The target is the KARI N-terminal Rossmann domain-containing protein from Methanomicrobium, possibly just one domain of it.

Target sequence: MINRDVLSDYFAQNCGGRIAGVIGYGAEGAVCAECLRGAGINAVVGVRPGPSWERASTAGFEVYFISDAVAMSDIVLITHPPAIFEAIFPRFVRPFLRAGQELWFLDSNCLLLLHPDCPRRDEFALPEGVKIRIVGTDDFC

Starting minibinder: MSEELRKLLDPEVFSKMSLEEKRKVLKEAAKYKDEDFEEFAMRILRAVGYDDEVIDLIEEAMQ

Modelled complex:
Amino acid sequence: MINRDVLSDYFAQNCGGRIAGVIGYGAEGAVCAECLRGAGINAVVGVRPGPSWERASTAGFEVYFISDAVAMSDIVLITHPPAIFEAIFPRFVRPFLRAGQELWFLDSNCLLLLHPDCPRRDEFALPEGVKIRIVGTDDFC
Amino acid sequence: MSEELRKLLDPEVFSKMSLEEKRKVLKEAAKYKDEDFEEFAMRILRAVGYDDEVIDLIEEAMQ
Repeated sequence: MINRDVLSDYFAQNCGGRIAGVIGYGAEGAVCAECLRGAGINAVVGVRPGPSWERASTAGFEVYFISDAVAMSDIVLITHPPAIFEAIFPRFVRPFLRAGQELWFLDSNCLLLLHPDCPRRDEFALPEGVKIRIVGTDDFC
Repeated sequence: MSEELRKLLDPEVFSKMSLEEKRKVLKEAAKYKDEDFEEFAMRILRAVGYDDEVIDLIEEAMQ
């Protein structure tokens, strides 16, 4: 797990001047949102209605439906583990991505679902102009 | 994770449980925090067609 100070520095170096949409607000999503806010980054939270919504709102974040958070953000930060990512990406994320956005992954195992040989590749195919990054790395995928 | 618990995570067995039984089984399985739970979660979600109720339960268990 990435140290909070390291993560905040990473966000400060790579996210400035842009809106970061934190998709998911479990333990890892909350850490990401807090570190973004601590780095001075404009962060919003995208979740489905339920306990995560209430927790994020109580913590002082602007909370939106996932699709709205994706549409409004420059950086779409996926904080879900692969099982949940697989379940929500085709319905709530992929249709709202646009050219110029960056799609960032906290858990690099989610990238296995984007592989061209995946049986459902068409459901996970990204629109042209969307770049992929694994949190903590210097380069786009 | 125990073999008994793994059997309860079989999609055919799991899908027949009540909501509360599903919640208990998933919460118990998530305590192990291992690669097996992630694989079972993915298998279950695929088998139920990504039913929103089951997504909610799995997300809750992963907290």

All structures and effects on binding described here come from a prediction model, and none was measured in a laboratory.

The first variant, Y50D with Q63H, ranks far lower than the starting design, our initial reference. In that design, the binder's loop residue Y50 lies against target E86, A87 and R120, hydrogen bonding to E86 and R120, while its terminal Q63 hydrogen bonds to target R55. The variant has no reliable placement on the target. Aspartate plausibly hurts by removing the ring and bringing negative charge near E86, though the histidine may contribute.

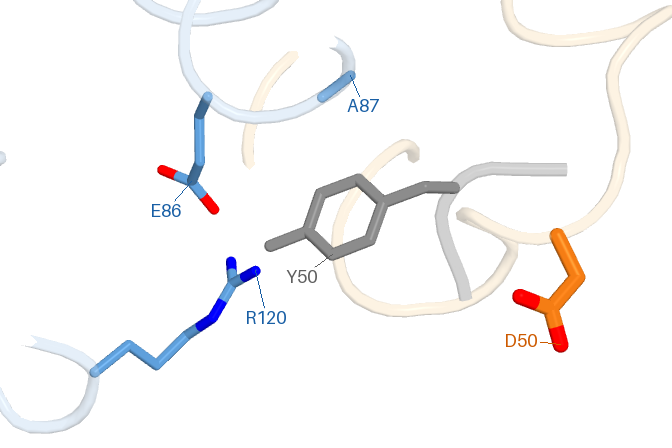
Y50D overlaid on the earlier pose near target E86, A87 and R120, with the old side chain gray, the new one orange and target residues blue. Only one of the repeated predictions is pictured each time, with dashes for its possible hydrogen bonds; the description keeps to bonds found in a majority of the models.

D52Q with I58F, both in binder helix 5, is predicted to be harmful. Position 52 gives up its salt bridge to target R91 and hydrogen bonds to target R48 instead. Phenylalanine only grazes target I84, which isoleucine rested against. Binder M62 picks up I84, but Y50 no longer nestles against E86. Lost charge pairing and a poorer fit could both matter.

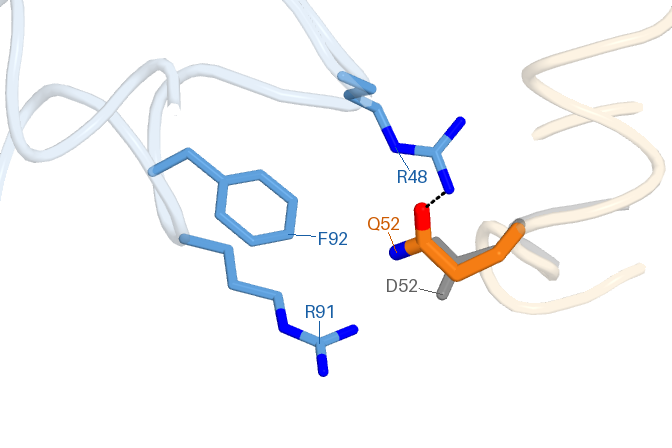
D52Q with target R48, R91 and F92.

With L19K and M62Y, the design ranks higher. Position 19, in binder helix 3, has no lasting target contact before or after. In helix 5, methionine 62 touched target P81, whereas tyrosine covers I84 as well. A broad ring suits these nonpolar side chains and is the likelier source of the gain, although it is not tested alone. Both mutations are carried into the new reference.

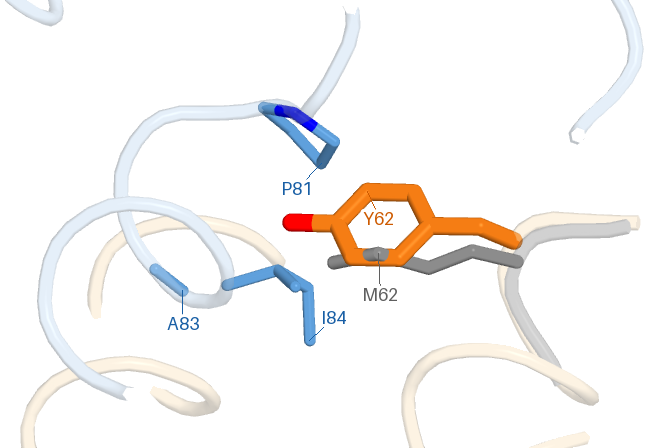
M62Y with target P81, A83 and I84.

The predicted effect of D56E with E59F is strongly negative. Both original helix 5 acids form salt bridges with target R48, and E59 also leans on target I84. The model cannot dock the variant with confidence. Phenylalanine removes a charge and glutamate lengthens the reach of the other, so the pairing with R48 may be disrupted.

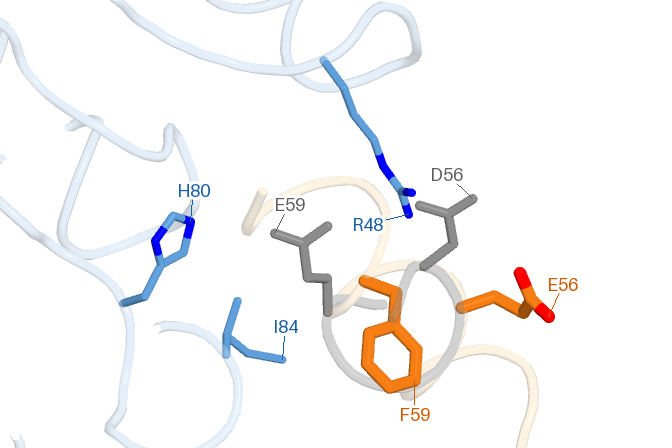
E59F and D56E with target R48, H80 and I84.

M42E with Y50F ranks far below the reference. M42, in binder helix 4, sits against target P82, A83 and E86, so glutamate would put a charge beside nonpolar residues and another acid. Phenylalanine keeps the ring at 50 but lacks the hydroxyl for hydrogen bonding. Either could explain why no dependable complex emerges.

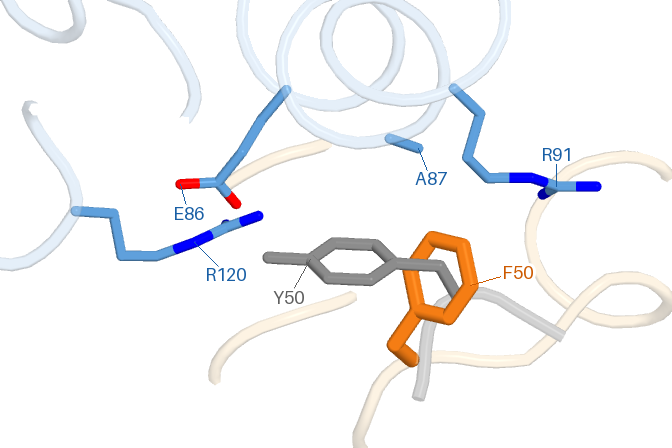
Y50F overlaid on the earlier pose near target E86, A87, R91 and R120.

Combining E38A and E59K is predicted to be very harmful. E38, in binder helix 4, contacts target P82 and A83 and hydrogen bonds to the A83 backbone, a bond alanine's side chain cannot make. Lysine at 59 would face target R48 with a like charge. Repulsion is a reasonable guess, but the binder's position is too uncertain to show it.

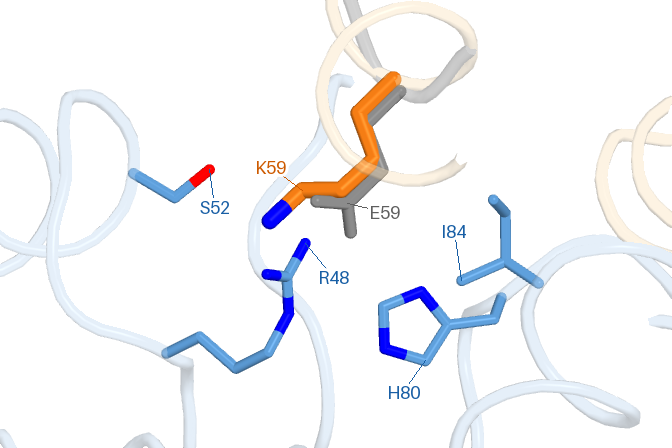
E59K overlaid on the earlier pose near target R48, S52, H80 and I84.

The variant carrying M17L and D36E ranks higher. Neither position, 17 in a binder loop or 36 in helix 4, touches the target consistently before or after, so contacts do not explain the gain. Glutamate generally suits a helix better than aspartate, which might help the binder's own fold. The reference now includes both mutations, alongside L19K and M62Y.

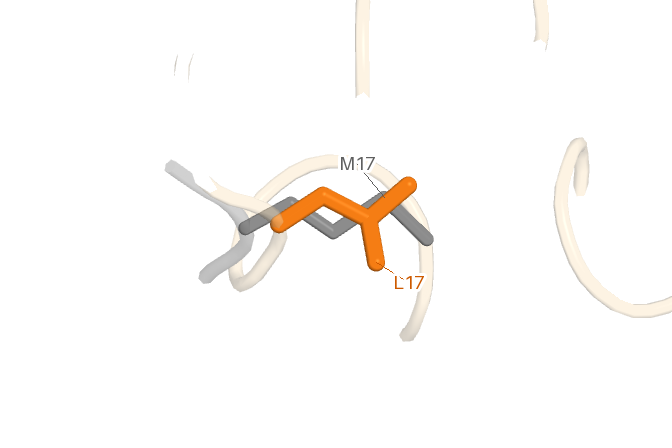
M17L, with no target residue close enough to be drawn.

E38G with D56N is predicted to be harmless, ranking about level with the reference. Glycine loses the hydrogen bond and only brushes target A83, and binder Y62 slips off target I84. Asparagine replaces the salt bridge to target R48 with a hydrogen bond. Apparently neither the E38 side chain nor the charge at 56 is indispensable. With no gain, the reference stays.

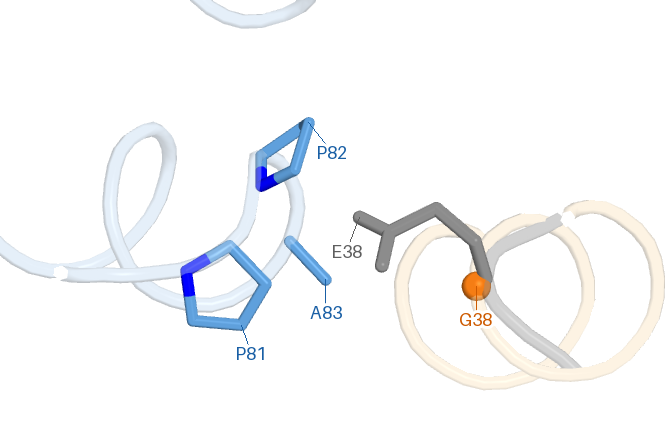
E38G with target P81, P82 and A83.

For Y50M with E59N, the predicted effect is heavily negative. Methionine still lies against target E86 and A87, but loses both R120 and the hydrogen bonding. The shorter, neutral asparagine holds neither target R48 nor I84. The binder shifts, and its I55 leaves R48 too. Polar anchors in separate regions disappear together, which probably accounts for the drop.

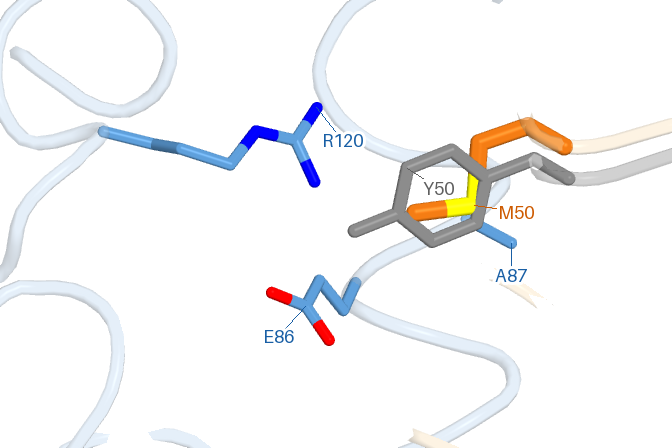
Y50M with target E86, A87 and R120.

E38Q with Q63R ranks much lower. Glutamine 38 keeps the hydrogen bond to the target's A83 backbone and the contact with P82, though it rests less on A83. Arginine 63 makes no persistent contact, so the bond to target R55 is gone. Since even glycine can be tolerated at 38, suspicion falls on the positive charge placed near R55.

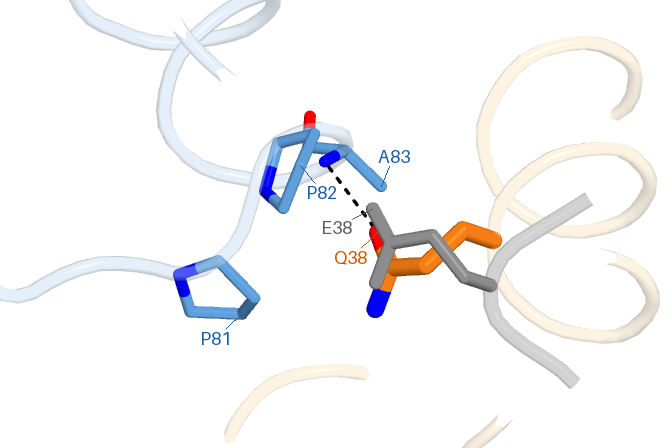
E38Q with target P81, P82 and A83.

Pairing E38I with D52E is predicted to do substantial harm. Isoleucine touches target P82 but loses A83. Glutamate 52 keeps its charge, yet switches from target R91 to R48, much as glutamine did. Elsewhere, binder Y50 rests less on E86, Y62 leaves I84, and Q63 loses its bond to R55. The shorter aspartate may be what directs position 52 toward R91.

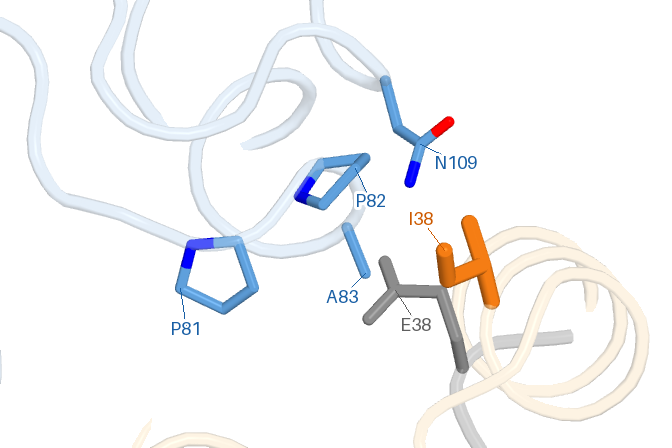
E38I with target P81, P82, A83 and N109.

The double alanine variant, E38A with L45A, falls far lower in the ranking. Position 38 loses steady contact, and position 45, also in helix 4, hardly reaches target A83, which leucine covered. Binder I55 and Y62 also lose target R48 and I84, respectively. Shrinking both side chains likely leaves A83 poorly enclosed and loosens the wider fit.

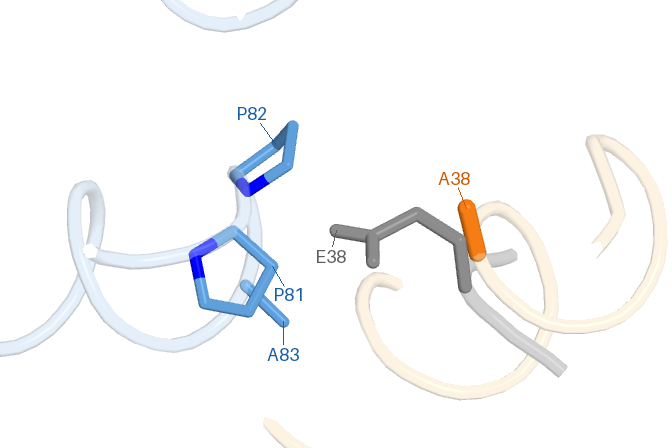
E38A with target P81, P82 and A83.

D52N with D56R has a sharply negative predicted effect. These mutations remove the acids that pair with target R91 and R48, and add a positive charge where R48 would sit. No trustworthy pose results, consistent with this arginine-rich surface preferring an acidic partner.

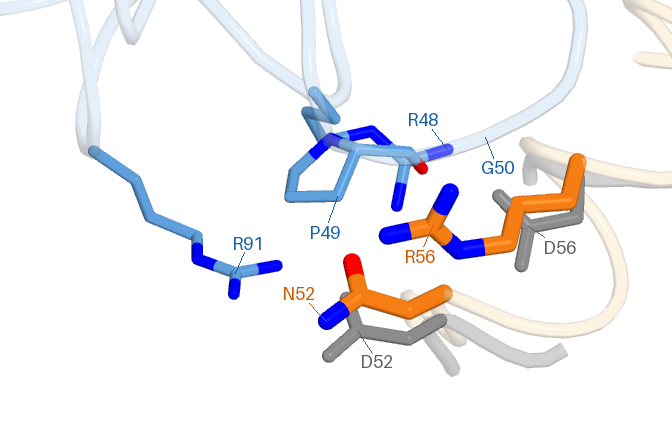
D52N and D56R overlaid on the earlier pose near target R48, P49, G50 and R91.

E38I with Q63E ranks much lower than the reference. Glutamate 63 forms a salt bridge with target R55, which looks favorable in itself. However, isoleucine again contacts only target P82, binder Y62 comes off I84, and binder R46 ends up near the like-charged target R120. An attractive new pair does not guarantee a better design, and the drop cannot be assigned to one mutation.

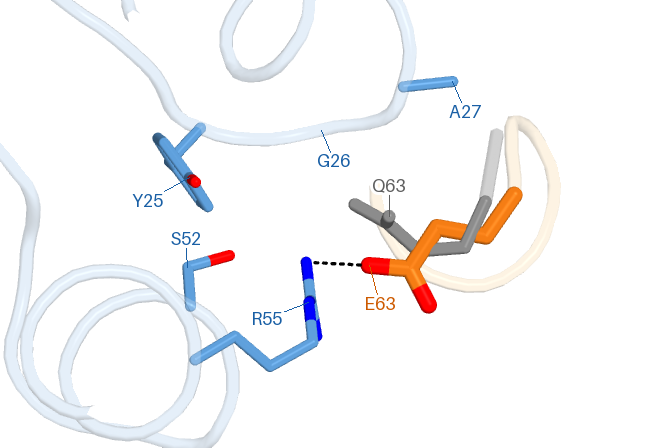
Q63E with target Y25, G26, A27, S52 and R55.

Together, E38V and D56E are predicted to be severely harmful. Valine cannot make the side-chain hydrogen bond to target A83, and glutamate extends the acid facing target R48. There is no credible pose to inspect. Because glycine and asparagine are tolerated here, branching at 38 or extra length at 56 seems a likelier problem than simply losing the original contacts.

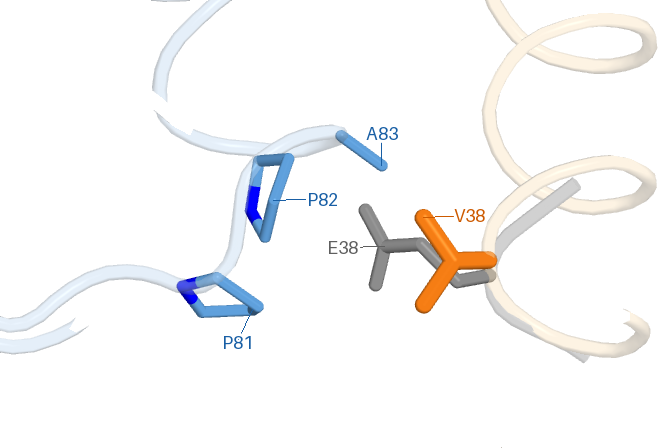
E38V with target P81, P82 and A83.

Y62F with Q63A also ranks far lower. Phenylalanine preserves the contacts with target P81 and I84, whereas alanine cannot bond to target R55. That points toward Q63 as an important anchor, although the missing tyrosine hydroxyl may matter too.

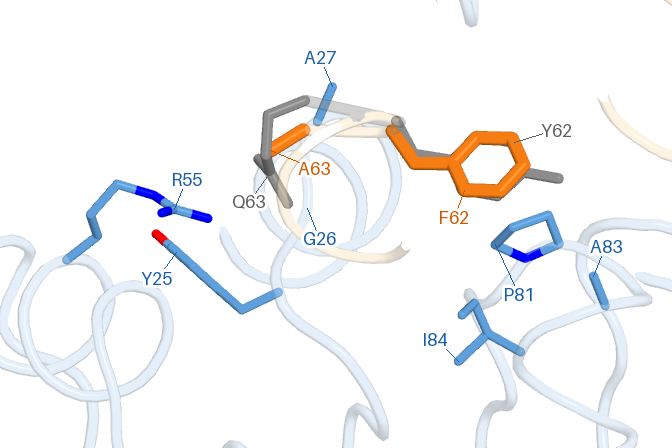
Y62F and Q63A with target residues including R55, P81 and I84.

The predicted effect of D56K with Q63H is markedly negative. Lysine reverses the charge facing target R48, and histidine changes the reach and geometry of the group that bonds to target R55. The model finds no convincing arrangement, as with the earlier variants containing arginine at 56 or histidine at 63.

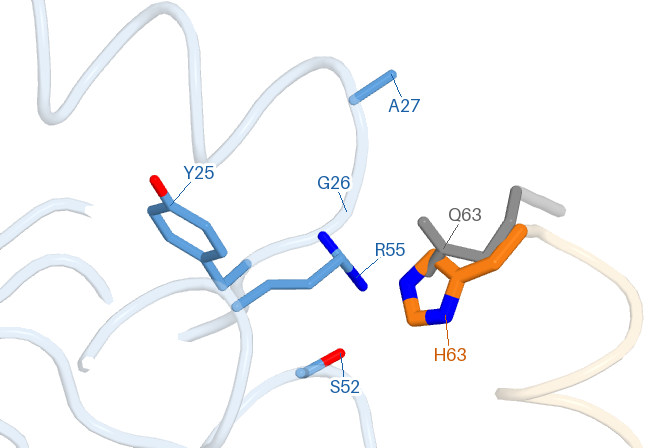
Q63H with target Y25, G26, A27, S52 and R55.

R46Q with I55L is predicted to be very harmful. In binder helix 4, glutamine still touches target E86, but a hydrogen bond replaces the salt bridge. In helix 5, leucine keeps target R48 and A87 and adds I84. Meanwhile, binder Y50 loses its hydrogen bond to E86. The weakened polar network around E86 plausibly outweighs the added nonpolar contact.

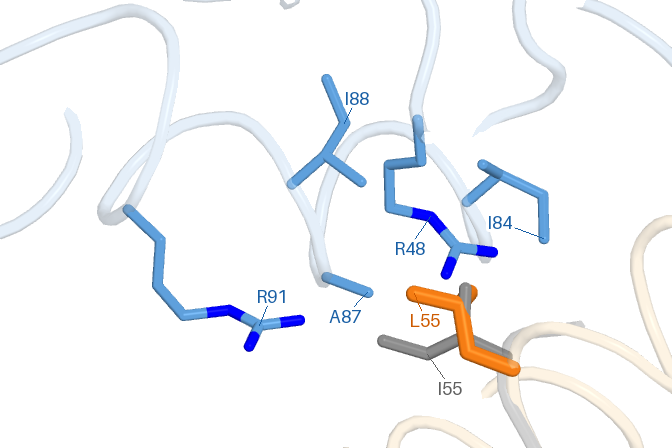
I55L with target R48, I84, A87, I88 and R91.

The best design overall carries M17L, L19K, D36E and M62Y. It ranks higher than the start, and its interface is predicted with confidence.

Final sequence: MSEELRKLLDPEVFSKLSKEEKRKVLKEAAKYKDEEFEEFAMRILRAVGYDDEVIDLIEEAYQ

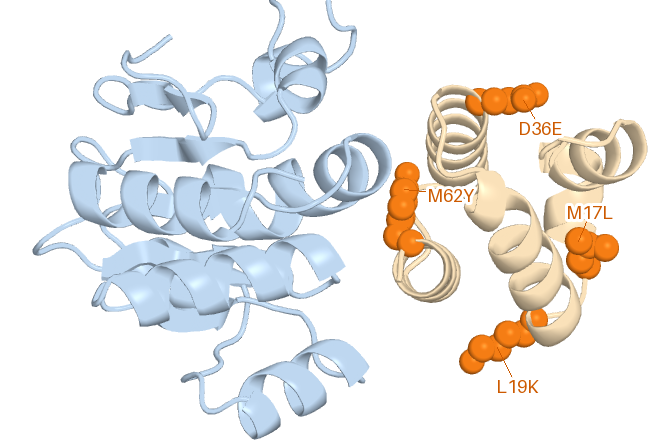
The final complex, with the target pale blue, the binder pale orange and side chains that differ from the start as orange spheres.

The predictions favor a binder that covers the target's nonpolar P81, P82, A83, I84 and A87 and matches the charges around them. Binder M42, L45, I55 and I58 supply the hydrophobic cover, with M42 also reaching target L113, and an aromatic Y62 spans P81 and I84. Around this patch, the favored binder residues are a short acid at 52 for target R91, glutamate at 59 and aspartate at 56 for target R48, arginine at 46 for target E86, tyrosine at 50 for target E86 and R120, and glutamine at 63 for target R55. E38 caps the backbone at target A83, though glycine there is tolerated together with asparagine at 56.

The predictions disfavor positive charges facing the target's arginines, longer side chains at 52 or 56, branched ones at 38, an acid at 42, a small residue at 45, and replacing R46, Y50, E59 or Q63. Every variant changes two positions at once, so these preferences for individual residues remain inferences.